Client: A tryptophan sits among lysines and arginines at the site I want to bind on bacterial Heat shock protein 15.

The target sequence is MTDNSAKEEHKIRLDKWLWAARFFKTRSLAKDAIDGGKVHYNGSRTKPGRAVDVGAEIKIRQGWSEKVIKVLGLSERRGPAPEAQRLYEETQESIEHREEMAWQRKQLQTAQMPPPRRPTKKQRRQIHRFRESTDQSG

My starting minibinder is SDEDFRMLLEDAGELLSWLREAGAKGDKLAIASYIQDPEYVFEDAGIRMRKDPEATPEQFEIMRKAREEFEALAKEILSQ

Folding the sequences together gives this model.
Amino acid sequence: MTDNSAKEEHKIRLDKWLWAARFFKTRSLAKDAIDGGKVHYNGSRTKPGRAVDVGAEIKIRQGWSEKVIKVLGLSERRGPAPEAQRLYEETQESIEHREEMAWQRKQLQTAQMPPPRRPTKKQRRQIHRFRESTDQSG
Amino acid sequence: SDEDFRMLLEDAGELLSWLREAGAKGDKLAIASYIQDPEYVFEDAGIRMRKDPEATPEQFEIMRKAREEFEALAKEILSQ
Repeated sequence: MTDNSAKEEHKIRLDKWLWAARFFKTRSLAKDAIDGGKVHYNGSRTKPGRAVDVGAEIKIRQGWSEKVIKVLGLSERRGPAPEAQRLYEETQESIEHREEMAWQRKQLQTAQMPPPRRPTKKQRRQIHRFRESTDQSG
Repeated sequence: SDEDFRMLLEDAGELLSWLREAGAKGDKLAIASYIQDPEYVFEDAGIRMRKDPEATPEQFEIMRKAREEFEALAKEILSQ
């Protein structure tokens, strides 16, 4: 299992998969995040070259945000966002945790800060169904 | 390092190939996506190469030409 059993070309490095799935804007940024311990693979620290398996759980920390996703598909191609979104699904627990943390930060921010800029009304993200917005440009 | 440079160049080459494929298919969503995404890739590569003491003038020229090739292809596709 730890053997890279010869050149299987459909083995996809974690850094490339994260870029293809649009978690990072560049593959190098994904590599930095993995090396910095911001990405865990099946509960453990990992390496940029880790081969990604369908069904794996990946935890991704970006700033104050943390997502846990399950790998649904493999691709080295960074396609448009709808295609990338088909490669994974965020766990329900992860969605709820992120929303709770955002609420808590909003409570602290509202108590001590000027009014926020434009609020992040991301209802599409909360009820995201990979096919929301239909065919109408967006 | 040379391995880091090869990965950056490989990523740039793949984006070029994918844009060419999208252009040939007339896939407007993919075209729009691929035209926007490589700006980050080339900008990030430039920053990293300038910080790399092993980066050579030749590597900078190769990357510059890759960016020019990508931009030329994008312009060609958008004029169709």

Consultant: All structures and outcomes here come from computation, not experiment. The binder's first helix, including positions 3 to 21, faces target W19, K16 and R27. Its second, including positions 29 to 48, runs from target P80 past R22 to S28. Each variant is built on and compared with the best design so far, the parent sequence.

Client: Can the variant with D11->S and S33->E out-bind the parent sequence?

Consultant: No, it is predicted to fall far short. Binder D11 forms a salt bridge with target R27, while S33 hydrogen-bonds to target R22 and rests against P80. Serine removes a charge and glutamate lengthens a small side chain, but the variant has no reliable placement to show which matters.

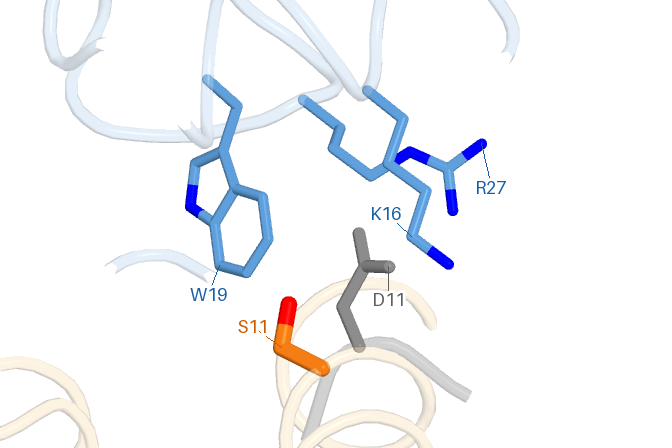
D11->S near target K16, W19 and R27, with the old side chain gray, the new one orange and target residues blue. The close-ups each come from a single predicted structure, whose polar contacts are dashed; the discussion ignores those that don't recur across predictions.

Client: Should I prioritize E10->V with D44->K?

Consultant: No, predicted binding falls sharply. Binder E10 pairs with target K16, and D44 hydrogen-bonds to target T26. The new contacts are uncertain, but losing two acids and adding a lysine probably suits this positive surface poorly.

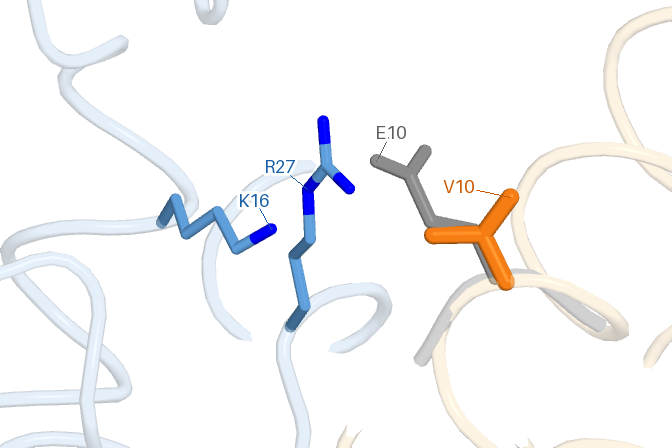
E10->V, overlaid on the parent's pose, near target K16 and R27.

Client: Would ordering W18->L with D44->T give me a better binder?

Consultant: No, a much worse one is predicted, with no clear binding position. Binder W18 lies against target W19, E76, R77 and R78. Leucine probably cannot cover that patch, although changing D44 beside target T26 may also contribute.

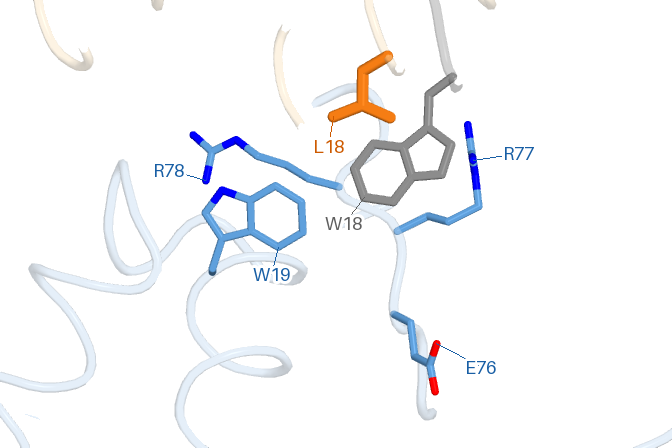
W18->L near target W19, E76, R77 and R78.

Client: Up, down or flat: binding after Y40->E and R48->T?

Consultant: Far down, by prediction. Binder E40 keeps tyrosine's contact with target K25 and adds a salt bridge to R78. However, the short T48 loses arginine's bridge to target D32 and only grazes S28. Binder L15, Y34 and D44 also lose interactions, which apparently outweighs the gains, including a bridge from D4 to target K31.

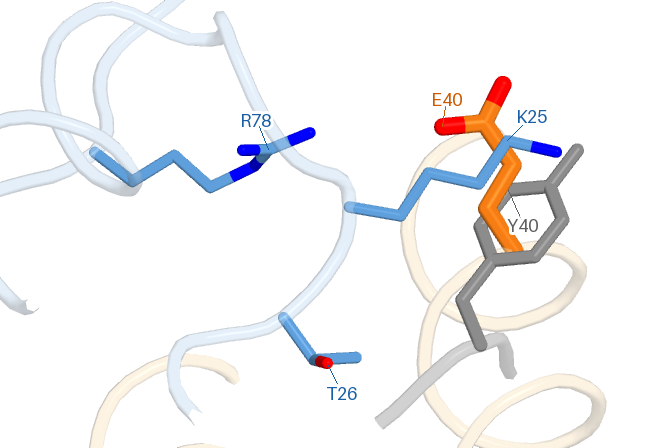
Y40->E near target K25, T26 and R78.

Client: Do E14->W and R48->I make this a better binder?

Consultant: No, a far worse one in the model, which cannot place it convincingly. Binder E14 pairs with target K16, and R48 with target D32. Neither hydrophobic replacement can form those salt bridges, a likely reason for the drop.

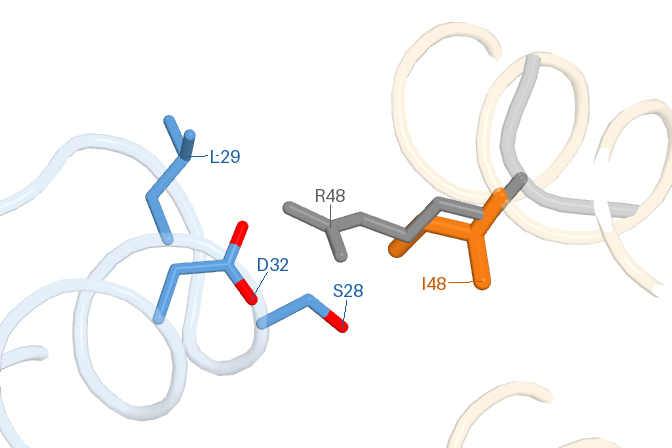
R48->I, overlaid on the parent's pose, near target S28, L29 and D32.

Client: Is the variant with W18->D and D44->Q stronger or weaker?

Consultant: It is predicted to be much weaker, and its contacts are unresolved. Aspartate might seem suited to target R77 and R78, but it lacks the broad ring that W18 lays against them. The binder's partner for target T26 changes too, so the blame cannot be assigned.

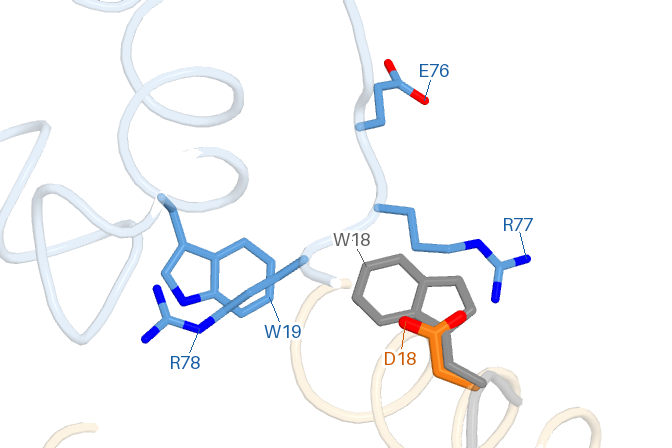
W18->D, overlaid on the parent's pose, near target W19, R77 and R78.

Client: Can D11->W with L29->M out-bind the parent sequence?

Consultant: No, computed binding falls far short, with no dependable arrangement. Tryptophan cannot reproduce binder D11's salt bridge to target R27. Methionine in place of L29, which touches target P80, looks milder, though its effect is not isolated.

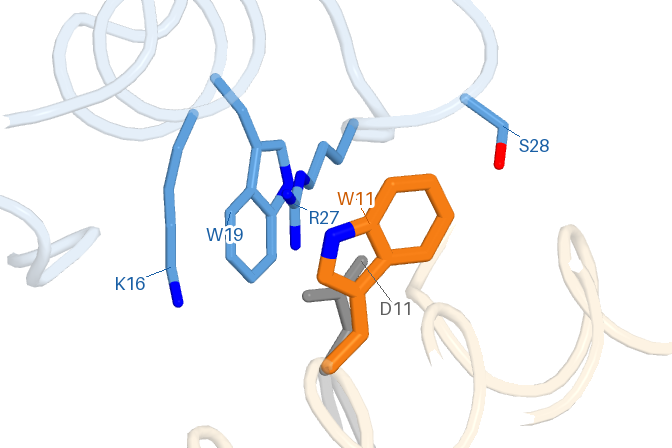
D11->W, overlaid on the parent's pose, near target K16, W19 and R27.

Client: Should I put D11->Y with E14->M high on my list?

Consultant: No, expected binding drops steeply. Both replacements remove first-helix acids, the partners of target R27 and K16. No trustworthy complex emerges, plausibly because those charges help position the helix.

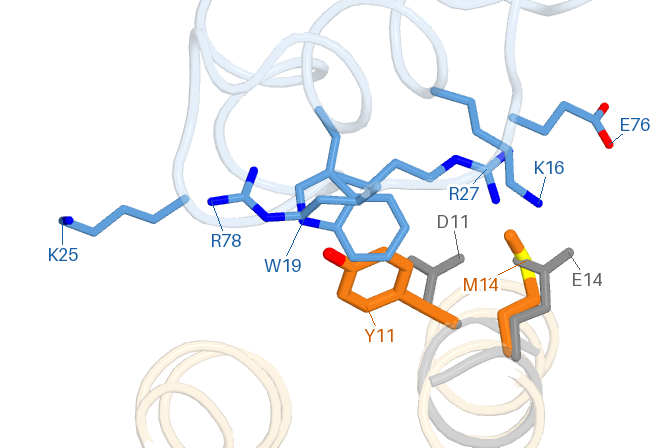
D11->Y and E14->M, overlaid on the parent's pose, near target K16, W19 and R27.

Client: Would ordering L8->T with S33->F improve on what I have?

Consultant: No, it is modelled as far worse, without a settled position. Binder L8 only brushes target S28, while S33 sits against target R22 and P80. Phenylalanine may crowd that spot, or the branched threonine may weaken the first helix.

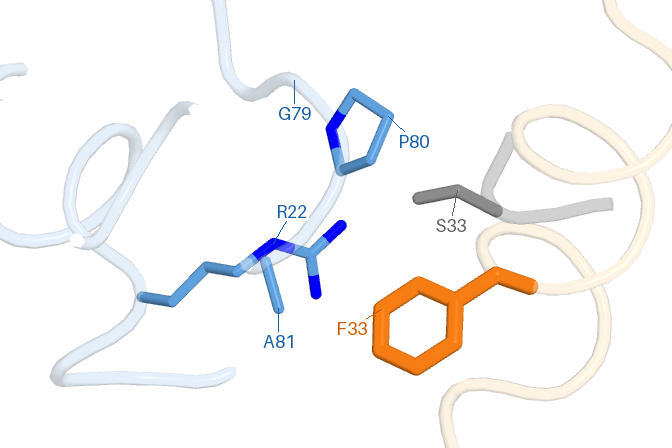
S33->F, overlaid on the parent's pose, near target R22, G79 and P80.

Client: Does binding go up, down or stay flat after D44->F and R48->Q?

Consultant: Down, in the prediction. Binder position 44 trades its hydrogen bond to target T26 for packing against K25. Binder Q48 hydrogen-bonds to target T26 and S28 but gives up the D32 salt bridge. Binder L29 and Y34 also lose interactions with target P80 and R78, so the new bonds seem insufficient compensation.

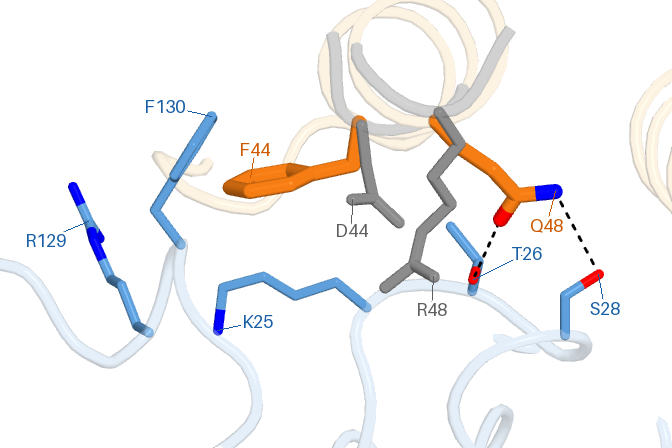
D44->F and R48->Q near target K25, T26 and S28, with the old binder overlaid on the new pose.

Client: Do M7->Y and R48->K improve the binder?

Consultant: No, they are predicted to make it far worse. Binder M7 lies against target R27 and K31; tyrosine keeps K31 but exchanges R27 for a hydrogen bond to target R13. Binder K48 retains the contacts with target S28 and D32 and adds a hydrogen bond to S28. These contacts do not explain so large a loss.

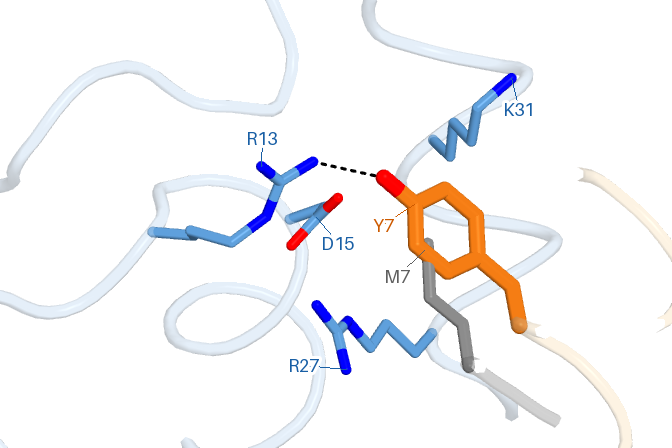
M7->Y near target R13, R27 and K31.

Client: Is the variant with L8->N and E14->D stronger or weaker?

Consultant: Much stronger by prediction, and it becomes the parent sequence. Binder N8 hydrogen-bonds to target S28, which leucine hardly reaches, and the shorter D14 keeps the salt bridge to target K16. Binder D4 and D11 gain bridges to target K31 and K16 respectively, and D37 settles against target R78. The helix may seat more closely, though neither replacement can be credited alone.

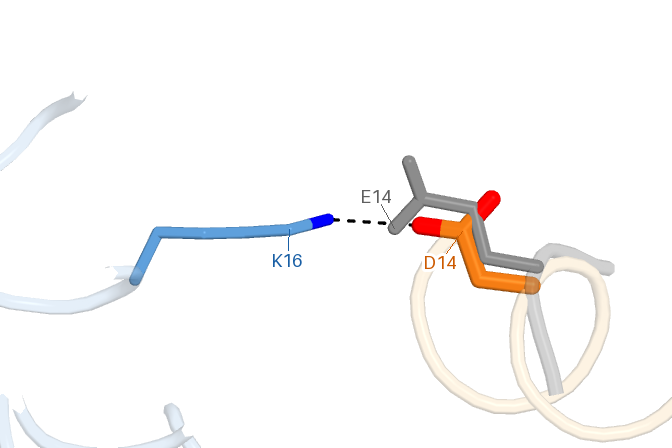
E14->D beside target K16.

Client: Can A32->K with S33->E out-bind this new parent sequence?

Consultant: No, it falls far short in the model. Binder position 32 makes no lasting contact either way, while E33 loses serine's packing against target P80. Binder L29 also leaves P80, and W18 trades target W19 and R78 for G79, suggesting a disturbed fit along that loop.

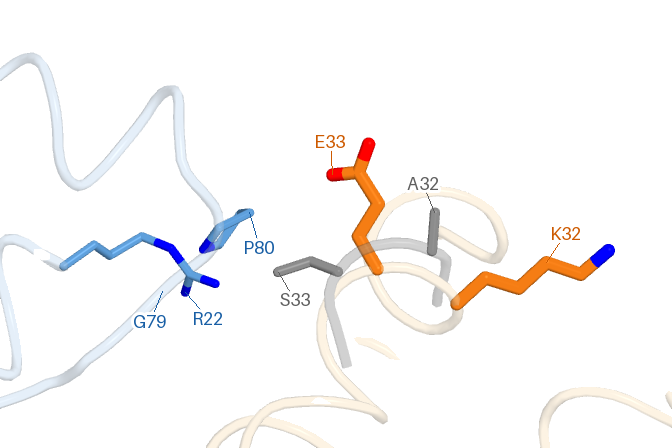
A32->K and S33->E with target R22, G79 and P80.

Client: Should I prioritize D11->S with S33->E on this parent sequence?

Consultant: There is no particular reason to; predicted binding is about unchanged, so the parent stays. Binder S11 still touches target W19 but loses the bridges to K16 and R27. Binder E33 keeps target P80 and gains a bridge to R22, perhaps compensating. The same pair fares far worse on the starting design, so the surrounding sequence matters.

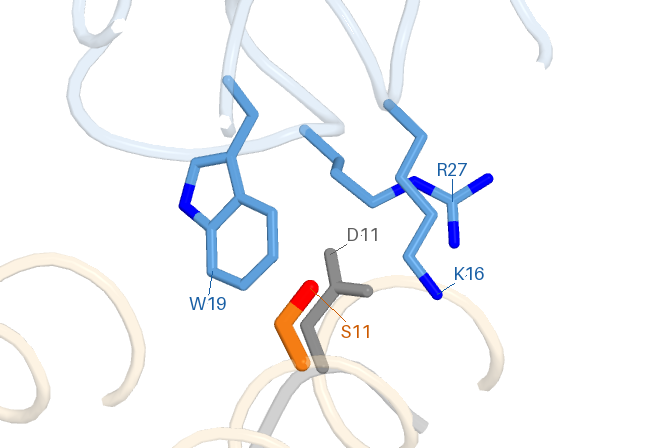
D11->S near target K16, W19 and R27.

Client: Would ordering D4->Q with S33->E get me a better binder?

Consultant: No, a far worse one is expected, with no credible docking. Glutamine cannot keep binder D4's salt bridge to target K31, which may matter. Glutamate at 33, beside target P80, is tolerated alongside S11, so any harm from it appears to depend on context.

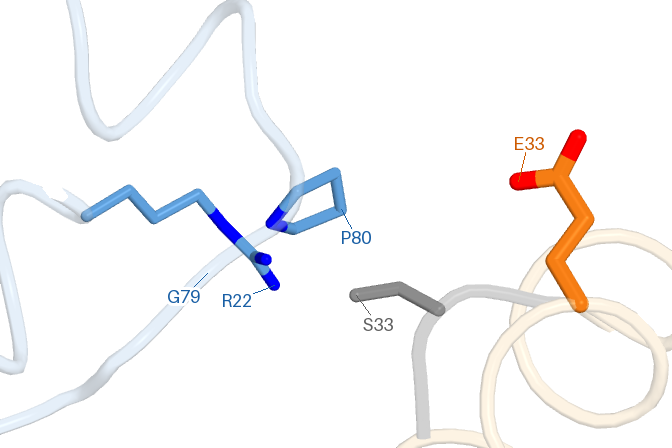
S33->E, overlaid on the parent's pose, near target R22, G79 and P80.

Client: Up, down or flat after Y40->Q and D44->Y?

Consultant: Predicted binding is sharply down. Binder Q40 hydrogen-bonds to target K25 instead of packing there, and Y44 leans on K25, abandoning aspartate's bond to target T26. The binder shifts, and its D4, N8 and D11 lose bonds to target K31, S28 and R27. Changes on one helix can apparently unseat the other.

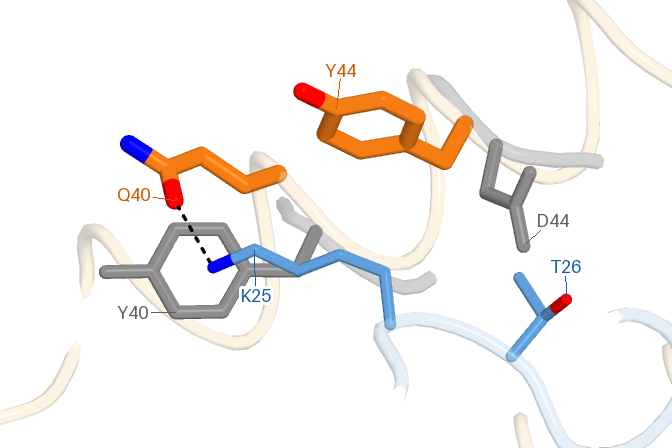
Y40->Q and D44->Y near target K25 and T26, with the old binder overlaid on the new pose.

Client: Do A32->K and P38->L make a better binder?

Consultant: Yes, they are predicted to, and both enter the parent sequence. Neither position holds a steady target contact before or after, so contacts do not explain the gain. Removing a proline may stabilize the second helix, but lysine's contribution cannot be separated.

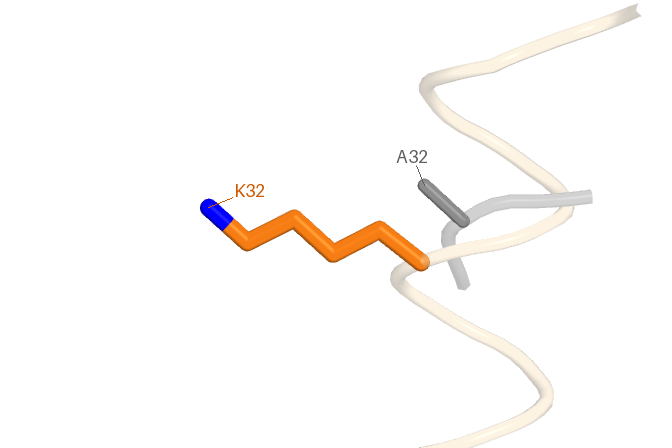
A32->K, with no target residue close enough to draw.

Client: Is the variant with M7->Q and L15->Y stronger or weaker?

Consultant: Much weaker, as modelled. Binder Q7 only skims target R27 and K31, where methionine packs. Binder Y15 keeps leucine's contact with target W19, reaches R78 and hydrogen-bonds to both, but binder D11 loses target K16 and W19. The added hydrogen bonds seem not to repay the lost packing and charge pairing.

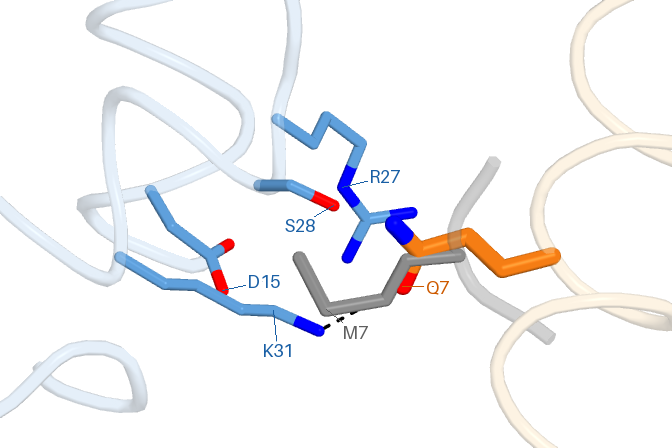
M7->Q near target R27, S28 and K31.

Client: Can D37->A with Y40->R out-bind the parent sequence?

Consultant: No, the prediction is a tie, and the parent stays. Binder A37 loses the salt bridges to target R22 and R78. Binder R40 still lies against target K25 but brings positive charge near it and both arginines. Binder S33 gains a hydrogen bond to target R22, while Y34 loses its bond to R78. The contacts do not explain why this costs so little.

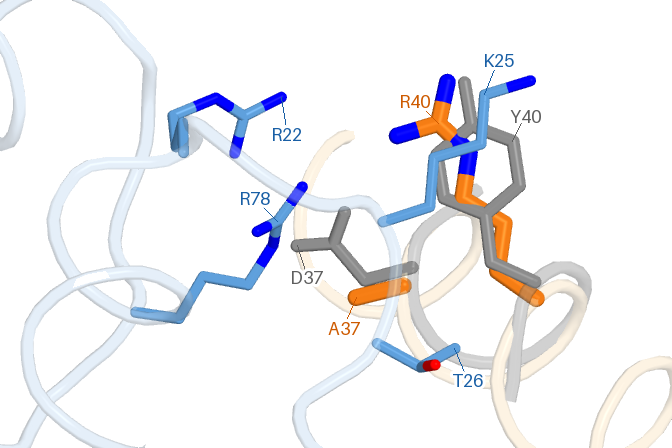
D37->A and Y40->R near target R22, K25 and R78.

Client: Which design comes out best, and what does this target want?

Consultant: The best carries L8->N, E14->D, A32->K and P38->L. It is predicted to bind far better than the starting design, with a confidently modelled interface.

Its sequence is SDEDFRMNLEDAGDLLSWLREAGAKGDKLAIKSYIQDLEYVFEDAGIRMRKDPEATPEQFEIMRKAREEFEALAKEILSQ

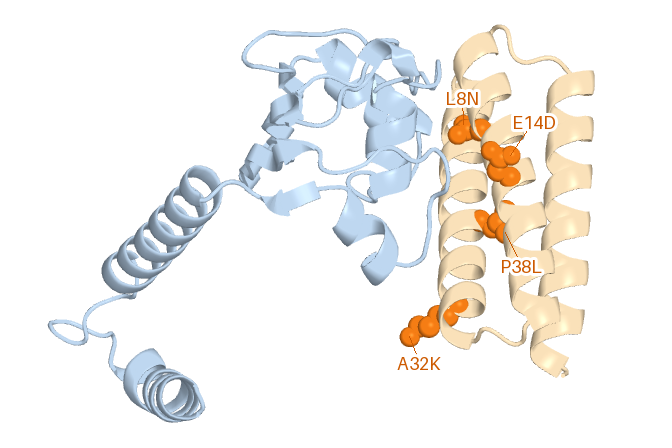
The final complex, with the target pale blue, the binder pale orange and side chains that differ from the start as orange spheres.

Consultant: On the binder's first helix, the predictions favor acids at 4, 10, 11, 14 and 21, facing target K31, R27, K16 and R77, and a hydrogen-bonding side chain at 8 for target S28. They also favor hydrophobic packing: M7 against target R27 and K31, with L15 and W18 around target W19.

On the second helix, they favor L29 and a small S33 against target P80, Y34 bonding to the backbone of target R78, D44 at target T26, and R48 reaching target D32. Binder K32 and L38 help as a pair without steady contact, while D37 and Y40 tolerate at least one joint change.

Because the replacements come in pairs, these preferences are inferences. The predictions argue against stripping first-helix acids without compensation, against trading packing for extra hydrogen bonds, and against replacing binder M7, W18, D44 or R48.